# Side-chain swaps at a nanobody interface with a bacterial integrase catalytic domain-containing protein

Target, a bacterial integrase catalytic domain-containing protein (possibly a single domain): MLGNLCIERANQVWQIDITYIPMKKGFMYLTAIIDVYSRFIVGWGLSNTLSAASVHQVVDRAIEVYGKPEIINSDQGSQFTCAAWLEKMRNYSIKVSMDGKGRATDNAYIERFWRTVKRDYVYLFPPINGWELEKGLDRFIKRYNFERSHQGINRQKPVDVYKARLKVAA

Starting nanobody, numbered sequentially along the chain: QVQLQESGGGLVEAGGSLRLSCLGSGLVSVLLVMGWFRQAPGKEREFVASIRLSDGSTNYADSVKGRFTISRDNAKNTVYLQMSSLKPEDTAVYYCAGADRDMRLVWGQGTQVTVSS

Structure prediction before any mutation:
């Protein structure tokens, strides 16, 4: 679906995904939402489990702060195909898009973010526990959004691209 | 202001060994961790190994566990990567990196490692 769509503004398409973050002892699940146009991370959260509640909280907080997207894209994981998720998206009037099987281009944006956070933070600075991980992610994502240039958006910072092409509010 | 300089790269036969060195100069006291990354042609730079400078704790990519060992000599501001049981897929430019408490990275210029079959 996303491969044929021209993505030309912030809050047009969000991608959501969950990744496994290793620590010195144990691991946690990281949910994040990326605005595809700007690469801006509009929401994230950590959980010890793959719970629907934790994923839904991340979405609710992101929408509260940044408004809702036109489309939310995910993989075909059970968290994103279940009735509770689909009902939540319908209640927000957000169109749902899911990746095609085995096509890297469909979720390439969030996968690139996972590689960046792991390569530049988690593997280099393995967090000891979930408290350290949450503090580190807060610093890392703030720098990612507000300070780091991204080659995929013409060496601009995500925040600058996000603000320049916002969806017009009614 | 921190500068990193790698050395020790070269050509080696599969199964062989190399030791890379990364010398830090300038304001090296700001660094909390140093590590090694590598980049094969046409691929993205990937993590290899890291060492926390305060306590020497290490982390390794799964692809190099058991074959590579990272170590440090804080008195010489130097970090080493001992590579053994080298494979052709280990061929890459190896970069030293250091990071401060704000996760700002500094990079060396890179050293070529080529593993022939």
């Amino acid at each position: 679906m996303l491969g044929n769509l021209c993505i030309e503004r912030a809050n047009q398409v969000w991608q959501i995904d969950i990744t496994y973050i290793p620590m010195k002892k144990g691991f946690m699940y990281l949910t994040a939402i990326i605005d595809v146009y700007s690469r801006f991370i509009v929401g994230w959260g950590l959980s010890n489990t793959l719970s629907a509640a934790s994923v839904h909280q991340v979405v609710d907080r992101a929408i509260e702060v940044y408004g809702k997207p036109e489309i939310i894209n995910s993989d075909q994981g059970s968290q994103f195909t279940c009735a509770a998720w689909l009902e939540k998206m319908r209640n927000y009037s957000i169109k749902v898009s899911m990746d095609g099987k085995g096509r890297a281009t469909d979720n390439a944006y969030i996968e690139r973010f996972w590689r960046t956070v792991k390569r530049d933070y988690v593997y280099l600075f393995p967090p000891i526990n979930g408290w350290e991980l949450e503090k580190g992610l807060d610093r890392f994502i703030k720098r990612y959004n507000f300070e780091r240039s991204h080659q995929g958006i013409n060496r601009q910072k995500p925040v600058d691209v996000y603000k320049a092409r916002l969806k017009v509010a009614a | 202001q921190v500068q990193l300089q790698e050395s020790g790269g070269g050509l080696v036969e599969a199964g062989g060994s190399l030791r890379l060195s990364c010398l830090g100069s300038g304001l090296v006291s700001v660094l909390l961790v140093m590590g090694w990354f590598r980049q094969a042609p046409g691929k993205e730079r990937e993590f290899v190994a890291s060492i926390r400078l305060s306590d020497g704790s290490t982390n390794y990519a799964d692809s190099v566990k058991g074959r590579f060992t990272i170590s440090r000599d804080n008195a010489k501001n130097t970090v080493y990567l001992q590579m053994s049981s080298l494979k052709p897929e280990d061929t890459a430019v190896y970069y030293c990196a250091g990071a401060d408490r704000d996760m700002r990275l500094v990079w060396g210029q890179g050293t070529q490692v080529t593993v022939s079959s």

All structures and binding effects described here are computed, not measured.

## CDR3 and the edge of CDR2

The first variant pairs D102P with R104A in CDR3, and the predicted consequence for complex formation is negligible. Proline packs against target Y121, F125 and F140, whereas the aspartate only grazes target R143. Alanine removes a positive charge beside that arginine but gives up a salt bridge to target E147. These changes may offset each other, and the starting design remains the incumbent, the best so far and the basis of the next variant.

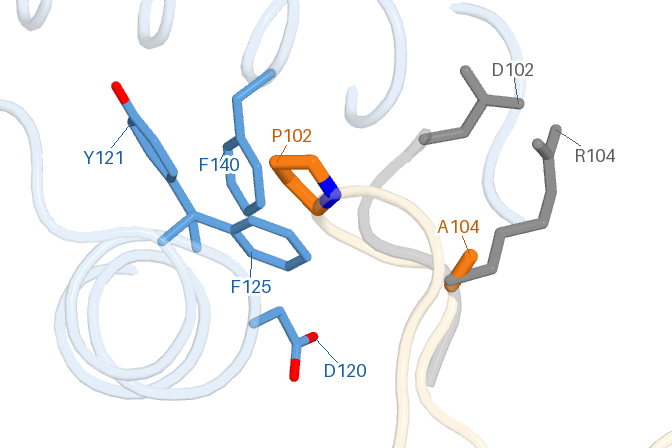
D102P and R104A near target D120, Y121, F125 and F140, with the old binder laid onto the new pose, old side chains in gray, new ones in orange and target residues in blue. Dashes in these pictures mark polar contacts in a single prediction; the text counts only contacts that most of the models share.

Relative to the incumbent, S57T with D100L is predicted to bind worse. Binder position 57 loses a marginal contact with target K24, and position 100 still only brushes target F125. The salt bridge from binder R104 to target E147 also disappears, which may contribute, but neither swap can be singled out.

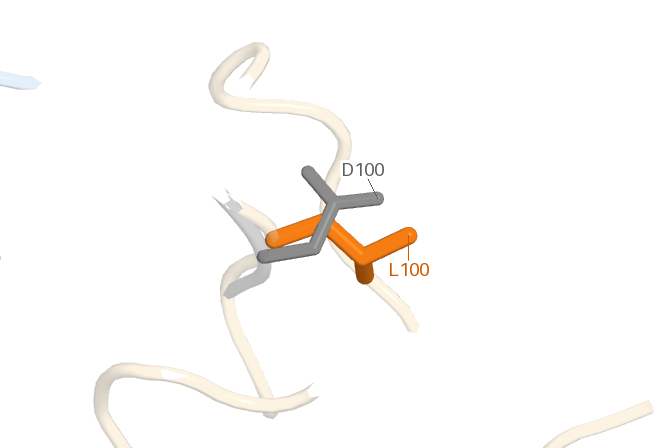
D100L, with no target residue near enough to be drawn.

## Binder position 50 and target Y123

Introduced into CDR2, S50H gives a predicted affinity that is severely compromised. The serine hydrogen-bonds to the backbone of target Y123 and rests against target L124. The variant has no reliable modelled pose, so crowding by the larger ring is only an inference.

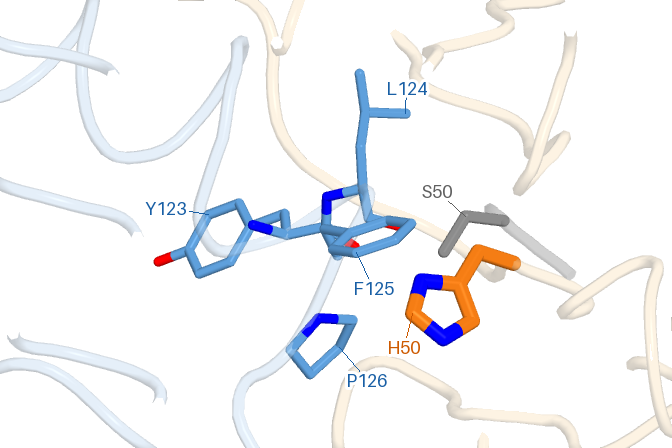
S50H beside target Y123, L124, F125 and P126.

With S50E in place, the binder appears in the model to fall far short of the incumbent. Again no dependable pose emerges. Histidine and glutamate differ chemically but both exceed serine in size, suggesting that this close approach to the target backbone needs a small side chain.

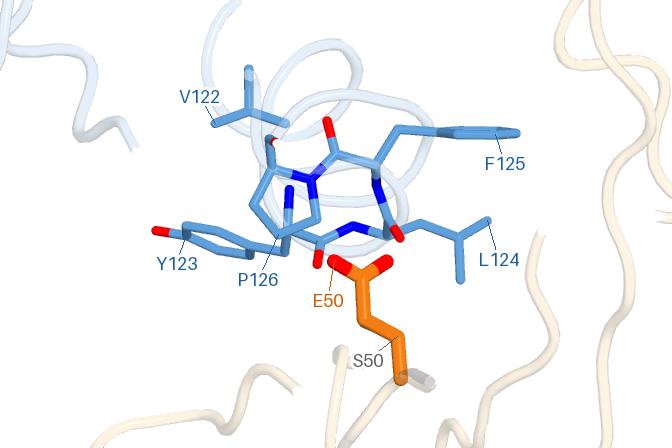
S50E laid onto the earlier pose, with target V122 through P126.

## CDR1 and CDR3 beside target F125 and R143

Introducing V33A into CDR1 yields an improvement in predicted binding. Valine contacts target L124 and F125, while alanine retains only the latter. Meanwhile, binder R52 gains packing against target F125 and I128 and a salt bridge to target E132. The smaller side chain may let CDR2 settle closer, and this variant becomes the incumbent.

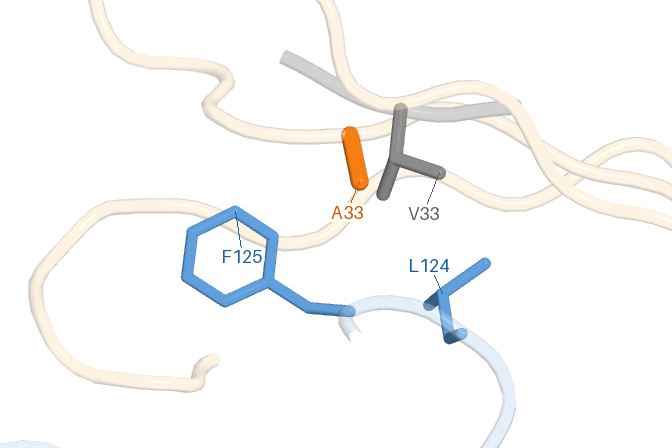
V33A beside target L124 and F125.

For D102T with R104A, the computed consequence for complex formation is a gain. In the incumbent, binder D102 forms a salt bridge with target R139 and a backbone hydrogen bond to target R143; threonine only grazes both. Binder A104 still packs against target R143 but cannot pair with target E147. Relief of repulsion between the arginines may outweigh the lost bonds, although R104A brings no gain alongside D102P in the starting design. Both swaps are carried forward, with neither credited alone.

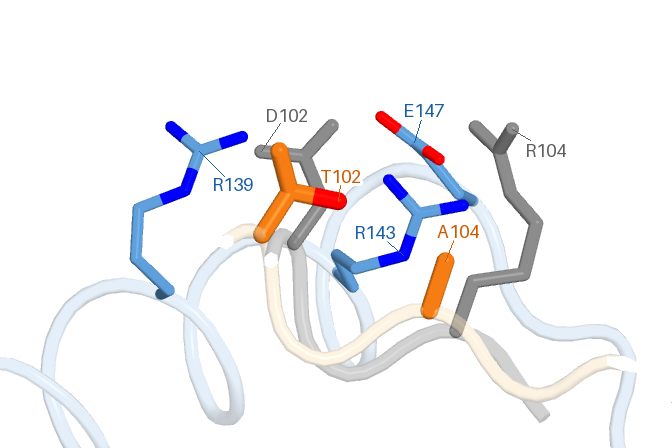
D102T and R104A with target R139, R143 and E147.

## CDR2 and the flanking loops

Relative to this incumbent, G35Y with R52K is expected to bind far worse. Binder G35 lies at the edge of contact with target L124, while R52 supplements its packing and salt bridge with a hydrogen bond to the backbone of target P126. The variant cannot be placed reliably. Tyrosine may not fit, or lysine may keep the charge without reproducing arginine's reach and hydrogen bonding.

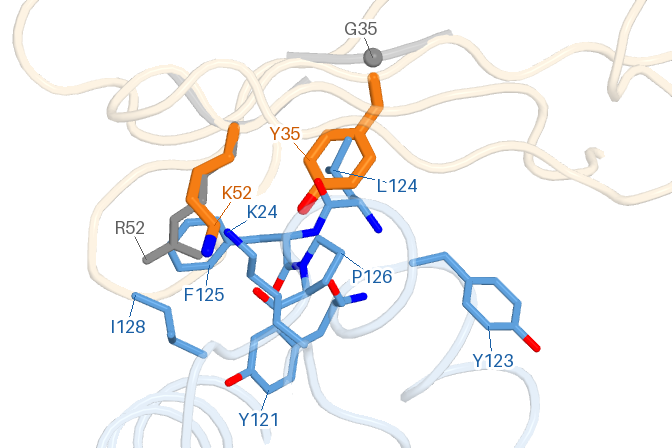
G35Y and R52K laid onto the earlier pose, with target residues including L124, F125, P126 and I128.

Introduced together, A33L and R52Y leave the modelled affinity badly compromised. No trustworthy pose is available to explain this. Leucine adds bulk beside target F125, where trimming is favored, and tyrosine cannot form arginine's salt bridge to target E132, so either could be responsible.

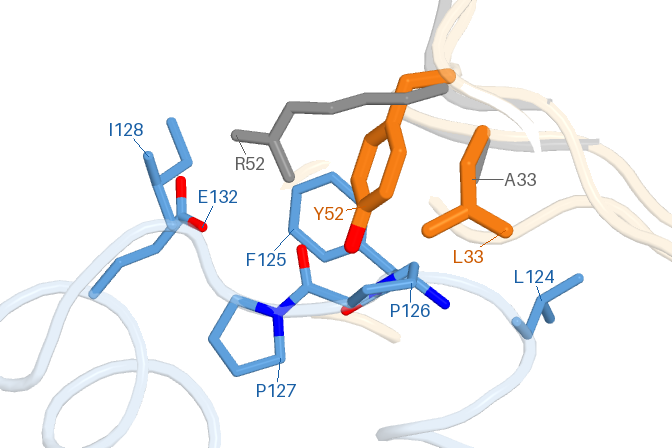
A33L and R52Y laid onto the earlier pose, with target L124 through I128 and E132.

With D55L and A104P in place, the binder is predicted to underperform the incumbent by a wide margin. Leucine forfeits the aspartate's salt bridge to target K24, and proline contacts target R148 instead of R143. The pose shifts, and binder S50 and R52 lose hydrogen bonds to the backbone of target L124 and P126, respectively. The cost could stem from the missing charge, a stiffer CDR3 or both.

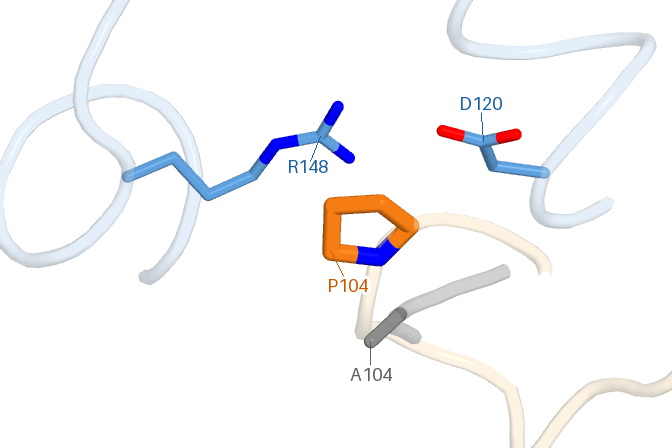
A104P with target D120 and R148, the old binder laid onto the new pose.

Combining M34Y with R52S brings a decline in predicted binding. Binder position 34 only skims target L124 with either side chain, whereas serine at 52 keeps none of arginine's contacts with target F125, P126, I128 and E132. That loss is a plausible cause, though the swaps are not separated.

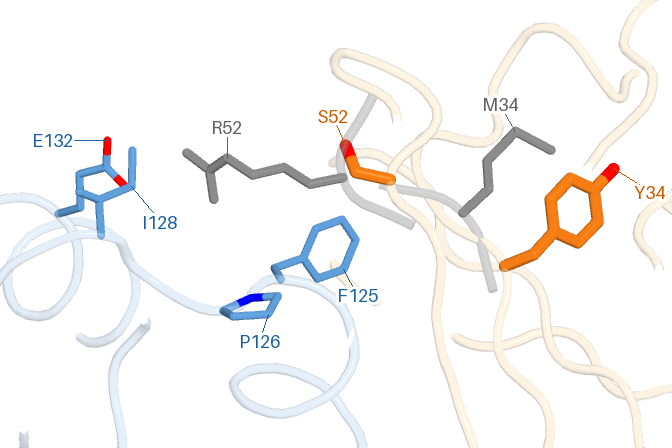
M34Y and R52S with target F125, P126, I128 and E132.

## Around target D120, L124 and F125

For L105Y in CDR3, the predicted effect on complex formation is a large loss. Leucine lies against target D120, and the tyrosine variant finds no convincing pose. A rigid, hydroxyl-tipped ring may be hard to accommodate against this helix.

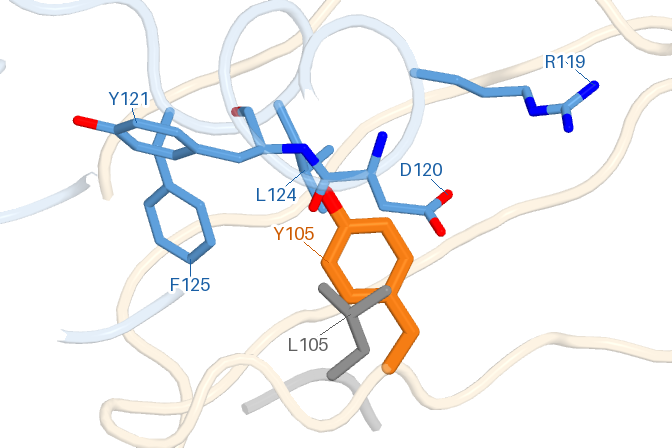
L105Y with target R119, D120, Y121, L124 and F125.

Compared with the incumbent, A33N is predicted to bind much worse. Asparagine keeps alanine's contact with target F125, packs against target L124 and hydrogen-bonds to its backbone. However, binder S50 loses its own bond to that backbone, and binder R52 loses its hold on target F125 and P126. As with valine, extra bulk here seems to buy local contact at CDR2's expense.

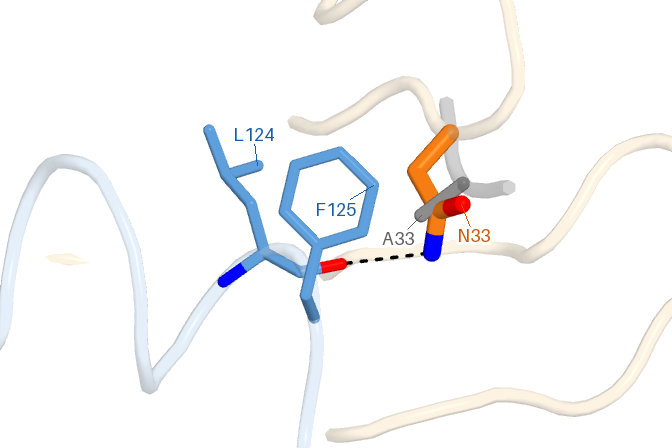
A33N beside target L124 and F125.

Introduced into the binder, L32I and D55S give a computed affinity that is sharply reduced. Isoleucine contacts target F125 as leucine does, but serine drops the salt bridge to target K24, and binder R52 loses its bond to target P126. Both variants lacking binder D55 fare poorly, which suggests a role for its charge without isolating it.

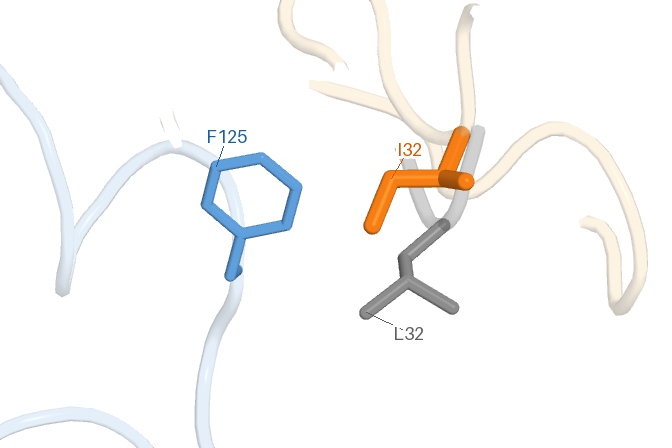
L32I beside target F125.

With A97F in place, the modelled binder trails the incumbent badly. Alanine scarcely reaches target L124, but the phenylalanine variant has no reliable pose. Sparse contact need not mean that there is room for a ring.

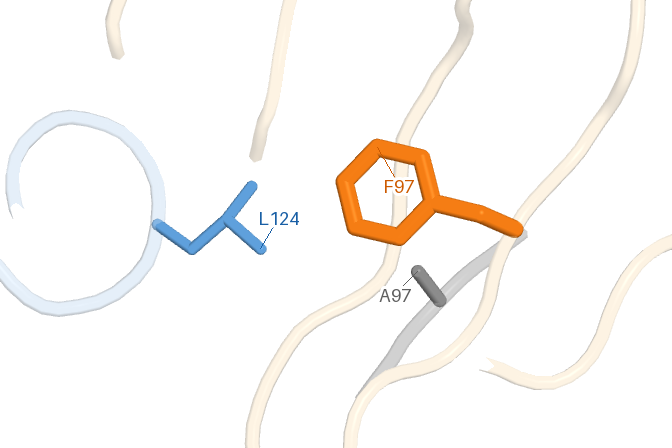
A97F beside target L124.

Introducing A99L produces an improvement in predicted binding. Alanine touches only target L124, whereas leucine spans target Y121, L124 and F125, although binder M103 loses contact with the last. The larger aliphatic side chain probably covers this hydrophobic patch more fully, and the variant becomes the incumbent.

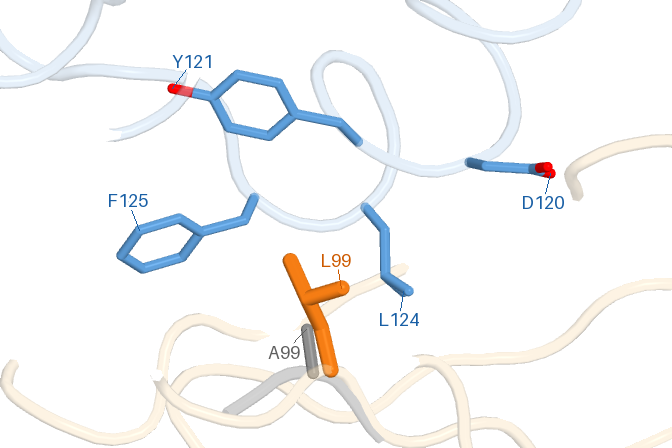
A99L with target D120, Y121, L124 and F125.

## Binder positions 52, 102 and 105

For R52H with T102S, the computed consequence for complex formation is a large loss. Histidine touches target I128 and hydrogen-bonds to target E132, replacing arginine's salt bridge and its contacts with target F125 and P126. Binder position 102 remains marginal beside target R139 and R143, so the arginine's removal is the likelier, though unproven, cause.

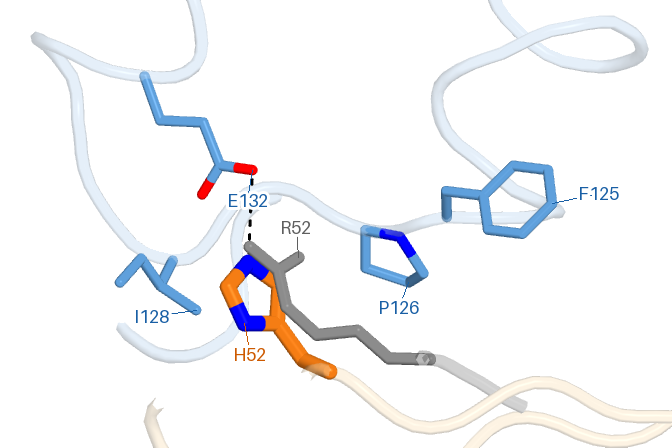
R52H with target F125, P126, I128 and E132.

Relative to the incumbent, L105F is expected to bind worse. Phenylalanine keeps the contact with target D120 and reaches target L124, which binder F37 no longer touches. The ring may compete with this framework residue for space, consistent with both aromatic swaps here faring worse than leucine.

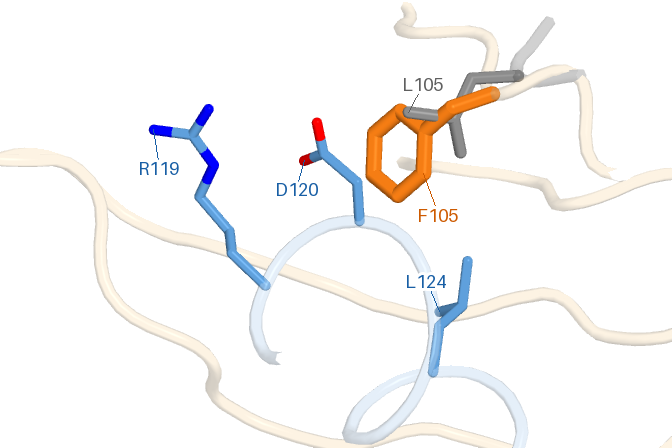
L105F with target R119, D120 and L124.

## The whole interface

The best design carries V33A, A99L, D102T and R104A. It is predicted to bind far better than the starting nanobody, with a confidently modelled interface.

Final sequence: QVQLQESGGGLVEAGGSLRLSCLGSGLVSVLLAMGWFRQAPGKEREFVASIRLSDGSTNYADSVKGRFTISRDNAKNTVYLQMSSLKPEDTAVYYCAGLDRTMALVWGQGTQVTVSS

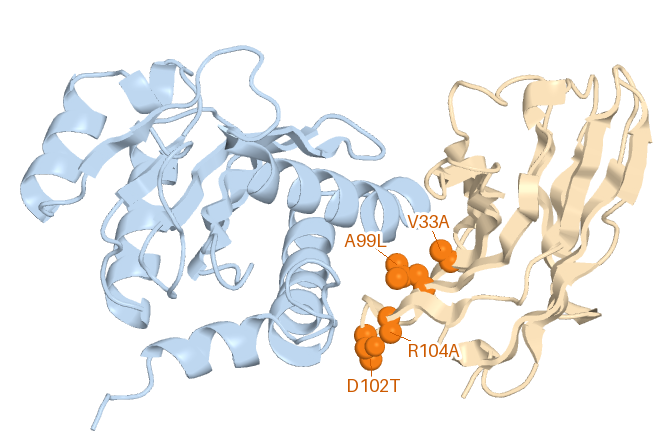
The final complex, with the target in pale blue, the binder in pale orange and side chains that differ from the start as orange spheres.

The predictions favor hydrophobic coverage of target Y121, Y123, L124 and F125, supplied by binder L32, F37, F47, L99 and M103. Around this patch, binder S50 and N59 hydrogen-bond to the target backbone, and binder R52 combines packing and hydrogen bonding with a salt bridge to target E132. Small side chains are favored at binder positions 33 and 50, and leucine at 99 and 105. Paired swaps, which are less conclusive, support keeping binder R52 and D55 and placing T102 with A104 beside target R139 and R143.

The predictions disfavor added bulk at binder positions 33, 50 and 97, aromatic rings at 105, and new local contacts that cost CDR2 its hydrogen bonds to the target backbone.